Target, a putative phage protein from Gluconobacter: MSDRRWQPLSLAARAIWLGLTDVGDVVPTIRAPGRSGATPDEIARYLGADVEAVRGSMPELVQCGVLEAVGAGYRLASY

Starting antibody Fv: VH: QVQLVQSGAEVKKPGESVKVSCKASGYDLSHHLMHWVRQAPGQGLEWMGWIFAYEDEIQYNEKFKGRVTITADKSTSTAYMELSSLRSEDTAVYYCARLNFDDGYWGQGTTVTVSS VL: DIQMTQSPSSLSASVGDRVTITCKASQNVYFLQAWYQQKPGKAPKLLISSFGSLQSGVPSRFSGSGSGTDFTLTISSLQPEDFATYFCQQNKFALFTFGQGTKVEIK

In silico complex, binder last:
């Protein structure tokens, strides 16, 4: 939440990002560099969210550098 | 190396349509937003919309809604922008661009001239 | 719907001058503002990204500052190759708007 990328995101995109940081301990594909990433279906299942809401937020999260698209899914951008 | 190569110049009459192509190389076109931006002679840059082919998500500038269609063909790594019901005010250079948070790549531009 | 208004629309300056271009957003865009350079007959080129990062190959005489609604591009010592048109751009919610441009001409 202190990340500069947080404030300009829509509420839906913020909710997805926050949820992904919460599940990161149990879904290593989200955090680890070189991993395949998580699909929108997997993200929706982990977060209890509608998959179309997840898909609709991906452009925003990718555009601002929070997520990157890899292979079959997404992962948190590495640092 | 990222490269965006656009189709050649077009001359159109009012009321016609134009479809500009943009072939991407050096990266997976579907992994990034592809933007379309135009520039009328002597004028500034005007954003038209983007496509995120990975999710088939599209966004248009409200100014062009109903007249612009943005598509992508992942198998040929090519994005397209079609503008219908052309007017003389649509005379411009049309660019495709990959505009991320940290970088930006532009096509060479496609001149579209609308004259009777 | 977010407008970006640049000042000035054009300016004349000499080699070695310090040049300042401002950009005002019609609403808070936080730091989601970038600067582009365009030379005649060429596509625009990204100079400073939304994170404030200078792009590879861009000289350190270029710097960007500001946040929220007020942004500034500074060229500390103008060089002959810097005579161009400069555009600011915002991308809040992945909705893009460009400023009208500032033409920097040789005096």
């Amino acid at each position: 939440m202190s990340d500069r990328r947080w404030q300009p995101l829509s509420l839906a995109a913020r909710a997805i990002w926050l949820g992904l940081t919460d599940v990161g301990d149990v879904v290593p594909t989200i955090r680890a560099p070189g991993r395949s990433g998580a699909t929108p279906d997997e993200i929706a299942r982990y977060l209890g969210a509608d998959v179309e809401a997840v898909r609709g937020s991906m452009p925003e999260l990718v555009q601002c550098g929070v997520l990157e698209a890899v292979g079959a899914g997404y992962r948190l951008a590495s640092y | 190396q990222v490269q965006l190569v656009q189709s050649g110049a077009e001359v159109k009459k009012p009321g016609e349509s134009v479809k500009v192509s943009c072939k991407a190389s050096g990266y997976d076109l579907s992994h990034h937003l592809m933007h379309w931006v135009r520039q009328a002679p002597g004028q500034g840059l005007e954003w038209m919309g983007w496509i995120f082919a990975y999710e088939d998500e599209i966004q248009y500038n409200e100014k062009f809604k109903g007249r612009v269609t943005i598509t992508a063909d992942k198998s040929t790594s090519t994005a397209y922008m079609e503008l219908s019901s052309l007017r003389s005010e649509d005379t411009a250079v049309y660019y495709c661009a990959r505009l991320n948070f940290d970088d930006g790549y532009w096509g060479q531009g496609t001149t579209v001239t609308v004259s009777s | 719907d977010i407008q970006m208004t640049q000042s000035p629309s054009s300016l004349s300056a000499s080699v070695g001058d310090r040049v300042t271009i401002t950009c005002k957003a019609s609403q808070n865009v936080y730091f989601l503002q970038a600067w582009y350079q365009q030379k005649p007959g060429k596509a625009p080129k990204l100079l400073i990204s939304s994170f404030g990062s200078l792009q590879s190959g861009v000289p350190s005489r270029f710097s960007g500052s500001g946040s929220g609604t007020d942004f500034t591009l500074t060229i500390s010592s103008l060089q002959p190759e810097d005579f161009a048109t400069y555009f600011c751009q915002q991308n809040k919610f992945a909705l893009f708007t460009f400023g009208q441009g500032t033409k920097v001409e040789i005096k």

The heavy chain (HC) covers a helical stretch of the target around Pro59 and Gln63, plus the strands and turn from Ala69 to Tyr74. The light chain (LC) meets mainly target Arg4 to Ser10. Antibody residues carry HC or LC and are numbered sequentially along each chain; unprefixed residues are the target's. All structures and changes in binding are computed, not measured. The starting Fv is our first working design.

## Trial 1: HC 31 and 101

The HC His31→Asn/HC Phe101→Leu variant is likely to bind less avidly than the working design. HC His31 touches Ala69 and Val70 and hydrogen-bonds to the Ala69 backbone, while HC Phe101 rests against Gln63 and Cys64. The variant cannot be placed reliably, so its contacts are unknown, and neither mutation can be blamed alone.

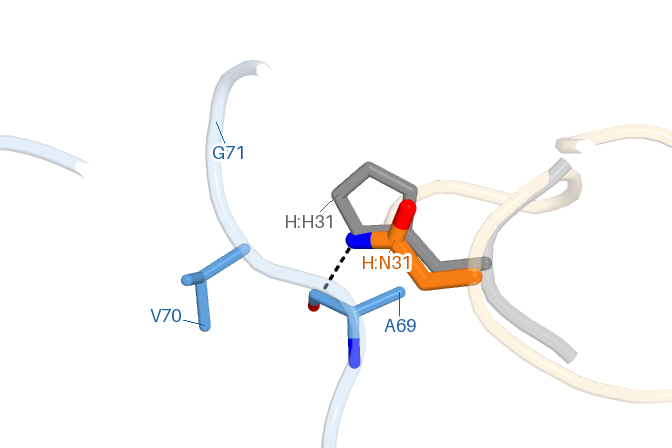
HC His31→Asn beside Ala69, Val70 and Gly71, with the old side chain gray, the new one orange and target residues blue. The close-ups each come from a single predicted structure, whose polar contacts are dashed; the text goes by what most predictions agree on, which may be fewer bonds.

## Trial 2: HC 33 and LC 91

With HC Leu33→Trp/LC Asn91→Ser, the modelled complex seems far more loosely bound. HC Leu33 sits against Pro59 and Gln63, whereas LC Asn91 only grazes Gln63. No dependable pose emerges, but tryptophan may be too bulky for the space beside the helix.

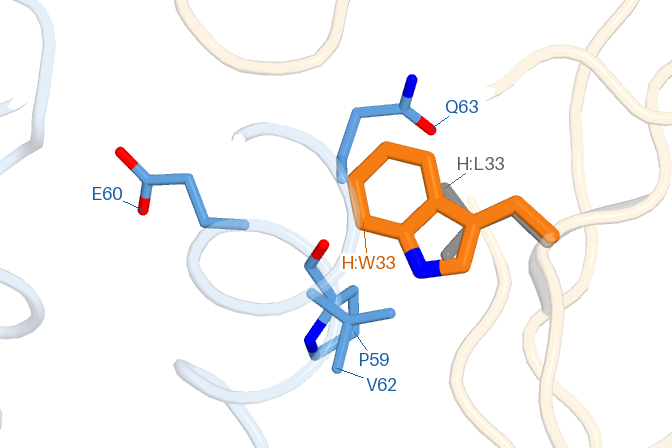
HC Leu33→Trp near Pro59 and Gln63, overlaid on the earlier pose.

## Trial 3: HC 52

Checked in silico, HC Phe52→Gln looks like a major downgrade. The phenyl ring lies on a hydrophobic patch formed by Met58, Pro59, Val62 and Tyr74. Polar, flexible glutamine probably covers that surface poorly, and this mutation alone leaves the binding mode uncertain.

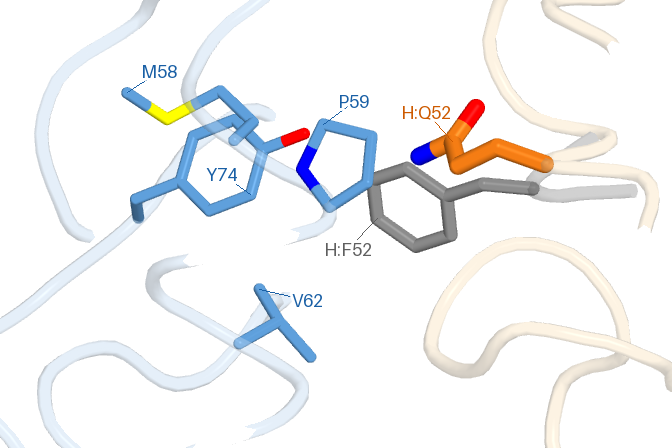
HC Phe52→Gln with Met58, Pro59, Val62 and Tyr74, overlaid on the earlier pose.

## Trial 4: HC 55 and LC 32

HC Glu55→Asp/LC Leu32→Phe gives a large predicted affinity loss. HC Glu55 forms a salt bridge with Arg55 and a hydrogen bond to Tyr74, and LC Leu32 touches Pro8. Aspartate keeps the charge but may not reach as far, and phenylalanine may crowd Pro8. Without a trustworthy pose, both remain guesses.

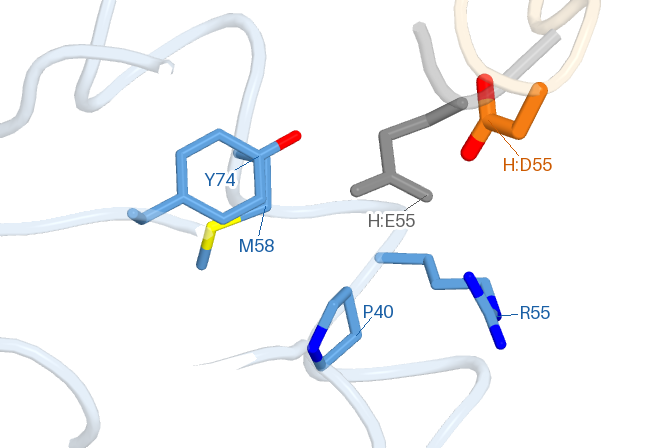
HC Glu55→Asp near Arg55, Met58 and Tyr74, overlaid on the earlier pose.

## Trial 5: HC 33 and 100, LC 30

With HC Leu33→His/HC Asn100→Tyr/LC Tyr30→Ile, engagement is expected to fade sharply. The original residues respectively rest on the helix, brush Gln63, and cover Gln7 and Pro8. The new contacts cannot be assigned, though histidine's polar ring may suit Pro59 less well than leucine does.

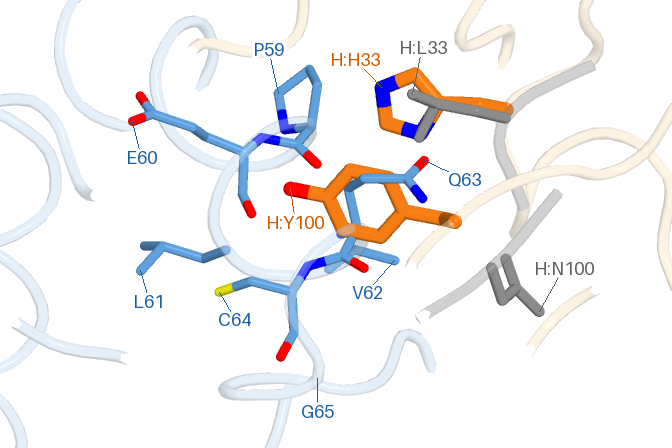
HC Leu33→His/HC Asn100→Tyr along Pro59 to Gly65, overlaid on the earlier pose.

## Trial 6: LC 30

The LC Tyr30→Phe mutant is predicted to bind much as the working design does. Either ring lies against Gln7 and Pro8, suggesting that the hydroxyl adds little. The starting Fv remains the working design.

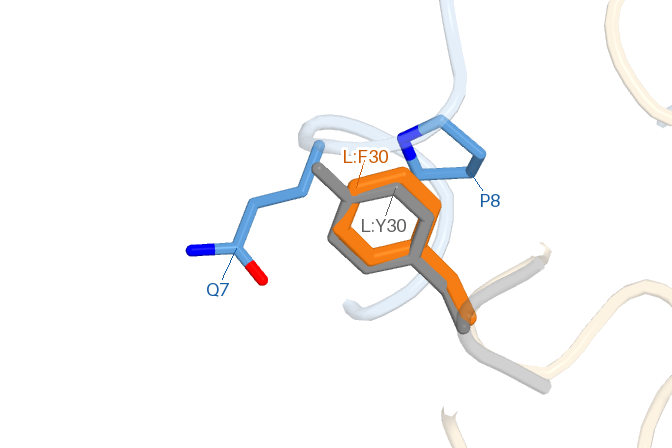
LC Tyr30→Phe beside Gln7 and Pro8.

## Trial 7: LC 32 and 92

The LC Leu32→Arg/LC Lys92→Leu variant is expected to bind more avidly and becomes the working design. LC Arg32 keeps the Pro8 contact, adds a hydrogen bond to its backbone and reaches Cys64. LC 92 only skims Pro8 before and after, while LC Tyr30 loses Gln7. Arginine's long stem and hydrogen-donating tip plausibly suit this exposed backbone, but the gain belongs to the pair.

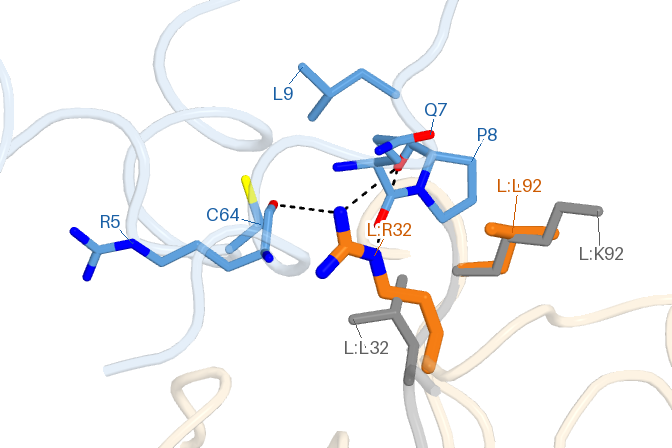
LC Leu32→Arg/LC Lys92→Leu near Arg5, Pro8 and Cys64.

## Trial 8: HC 33 and LC 96

With HC Leu33→Tyr/LC Phe96→Leu, the computed complex seems much looser. Both original residues press on Gln63, and the variant has no convincing placement. Tyrosine may crowd the helix, while the smaller LC residue may withdraw support from Gln63.

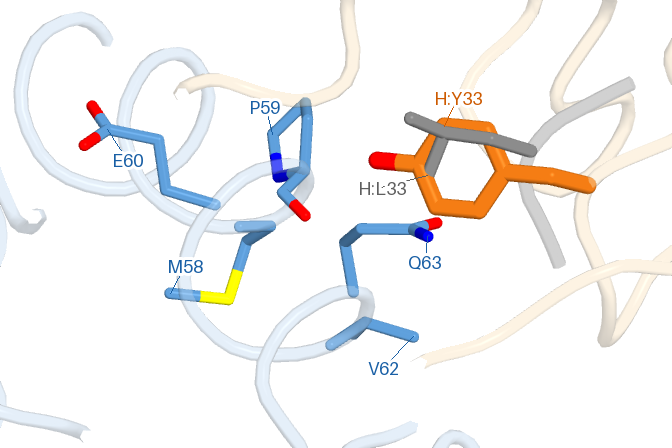
HC Leu33→Tyr beside Pro59, Val62 and Gln63.

## Trial 9: HC 54

In silico, HC Tyr54→Arg looks like an upgrade, and it is carried forward. Like tyrosine, arginine lies against Ala72 and Tyr74 and hydrogen-bonds to the backbones of Gly71 and Gly73. It gives up the Ala72 hydrogen bond and the packing against Ala69 and Gly73. Elsewhere, HC Glu57 gains Gly56, HC Phe52 loses Val62, and HC Leu99 loses its backbone bond to Gln63. A positive charge may suit the turn's carbonyl oxygens, but the contacts alone do not explain the gain.

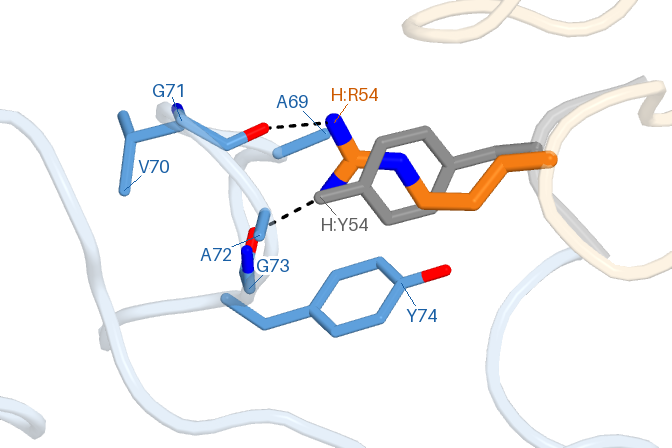
HC Tyr54→Arg at the segment from Ala69 to Tyr74.

## Trial 10: HC 100

HC Asn100→Tyr gives a predicted affinity loss and is dropped. Asparagine hardly reaches Gln63, whereas tyrosine settles against Gln63 and Gly65. HC His35 also gains a hydrogen bond to Gln63, and contacts with Val62 and Ala69 return. These additions do not account for the loss: a busier interface need not be a better one.

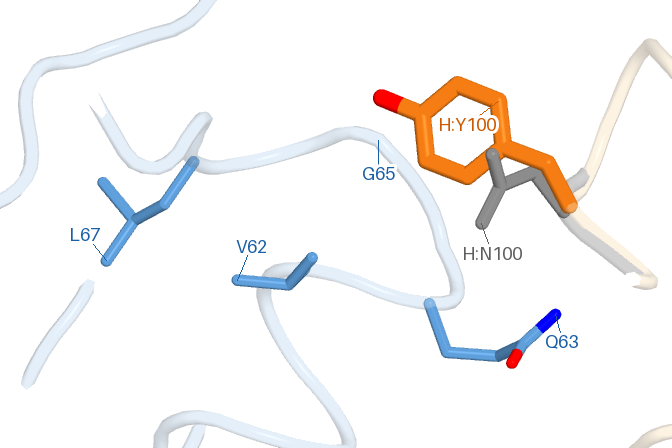
HC Asn100→Tyr near Val62, Gln63 and Gly65.

## Trial 11: HC 31 and 58, LC 51

With HC His31→Asn/HC Ile58→Thr/LC Phe51→Ala, predicted engagement intensifies, and all three join the working design. HC Asn31 still touches Ala69 but loses the backbone hydrogen bond and Val70. The other two positions make no lasting target contact just before or after the change. HC Phe52 regains Val62 and HC Arg54 gains Ala69, while HC Glu57 leaves Gly56.

The antibody may seat a little differently, though the cause is unresolved. HC His31→Asn also appears in the unfavorable first trial, so a combination's outcome says little about any one member.

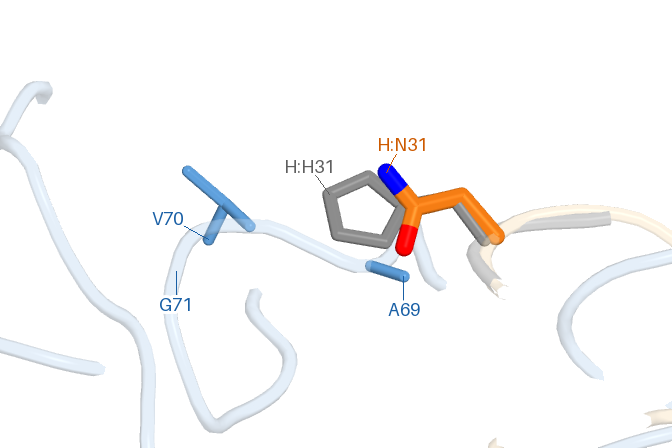
HC His31→Asn beside Ala69, Val70 and Gly71.

## Trial 12: HC 31 and 33

With HC Asn31→Asp/HC Leu33→Phe, the modelled complex seems far less tightly bound. The old contacts with Ala69, Pro59 and Gln63 give way to an uncertain pose. Tryptophan, histidine, tyrosine and phenylalanine at HC 33 all accompany large losses. Rings probably fit poorly here, although each comes with other mutations.

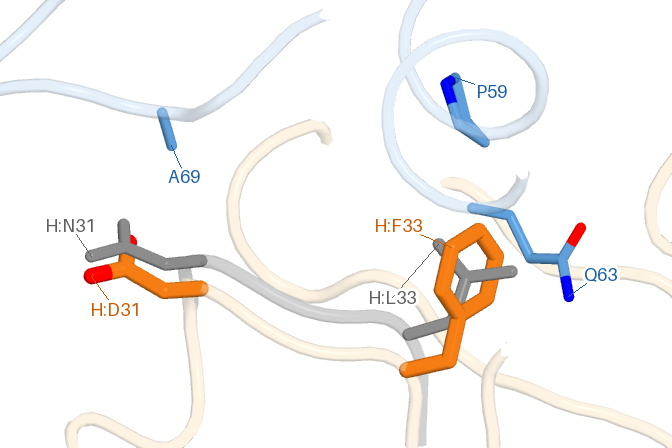
HC Asn31→Asp/HC Leu33→Phe with Pro59, Gln63 and Ala69.

## Trial 13: HC 99, LC 30 and 31

By computation, HC Leu99→Lys/LC Tyr30→Met/LC Phe31→Arg looks like a severe downgrade. HC 99 goes from brushing Gln63 to hydrogen-bonding it through the antibody's backbone, and LC Met30 retains Pro8. LC Arg31, however, loses the ring's hold on Arg4 and Pro8 and finds no stable partner. Repulsion from Arg4 is a plausible contributor, though it is not isolated here.

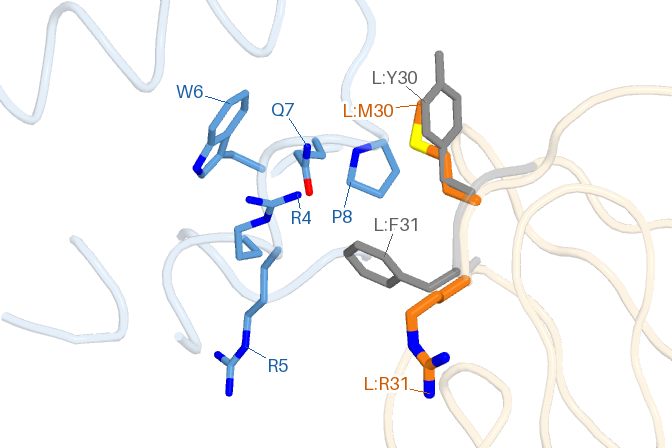
LC Tyr30→Met/LC Phe31→Arg along Arg4 to Pro8.

## Trial 14: HC 52 and 55, LC 32

HC Phe52→Lys/HC Glu55→Val/LC Arg32→Lys brings a steep loss in predicted affinity. No reliable pose results, so we reason from the old contacts. HC Lys52 would bring charge to the hydrophobic patch, and HC Val55 cannot form the salt bridge or the Tyr74 hydrogen bond. LC Lys32 may not reproduce arginine's backbone hydrogen bond, which in the working design now goes to Arg5.

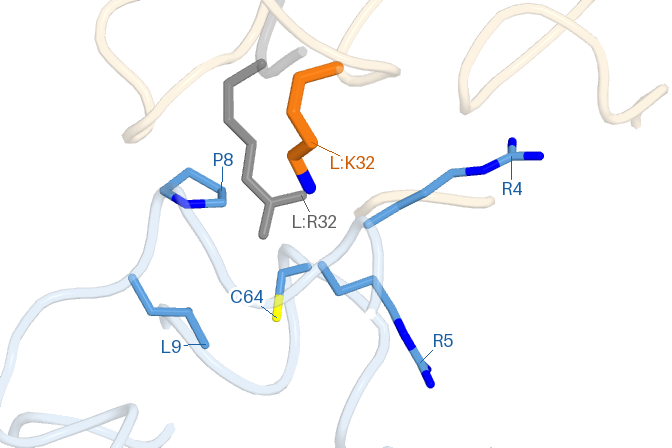
LC Arg32→Lys near Arg5, Pro8 and Cys64.

## Trial 15: LC 93

The LC Phe93→Val variant's engagement is expected to fade greatly. Phenylalanine spans Leu9, Ser10 and Glu60, linking the target's N-terminal loop to the helical stretch. Valine holds none of them, and neighboring contacts shift, including loss of the bond from LC Arg32 to Arg5. Hydrophobicity without the ring's reach appears insufficient.

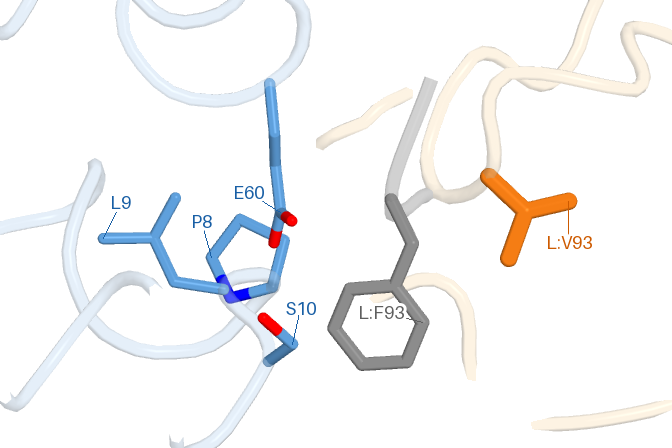
LC Phe93→Val with Pro8, Leu9, Ser10 and Glu60.

## What the target favors

The best design comes from trial 11 and is predicted to bind far better than the start. It carries HC His31→Asn/HC Tyr54→Arg/HC Ile58→Thr and LC Leu32→Arg/LC Phe51→Ala/LC Lys92→Leu.

Final Fv: VH: QVQLVQSGAEVKKPGESVKVSCKASGYDLSNHLMHWVRQAPGQGLEWMGWIFAREDETQYNEKFKGRVTITADKSTSTAYMELSSLRSEDTAVYYCARLNFDDGYWGQGTTVTVSS VL: DIQMTQSPSSLSASVGDRVTITCKASQNVYFRQAWYQQKPGKAPKLLISSAGSLQSGVPSRFSGSGSGTDFTLTISSLQPEDFATYFCQQNLFALFTFGQGTKVEIK

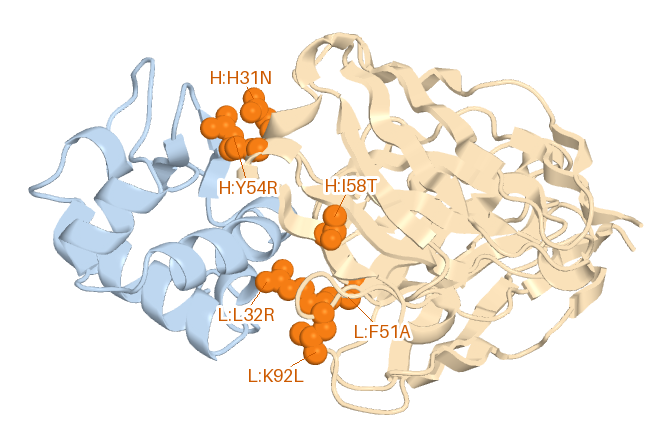
The final complex, with the target pale blue, the antibody pale orange and side chains that differ from the start as orange spheres.

The predictions most clearly favor phenylalanine at HC 52, on the hydrophobic patch, and at LC 93, between loop and helix. They also favor arginine facing exposed backbone: at HC 54 by the Gly71 turn and, on paired evidence only, at LC 32 near Arg5 and Pro8.

Combined mutations suggest keeping leucine at HC 33, glutamate at HC 55 opposite Arg55, and phenylalanine at LC 31, LC 96 and HC 101. LC 30 accepts either tyrosine or phenylalanine. The predictions argue against polar residues at HC 52, a short side chain at LC 93 and tyrosine at HC 100, and more tentatively against rings at HC 33 and positive charge at LC 31.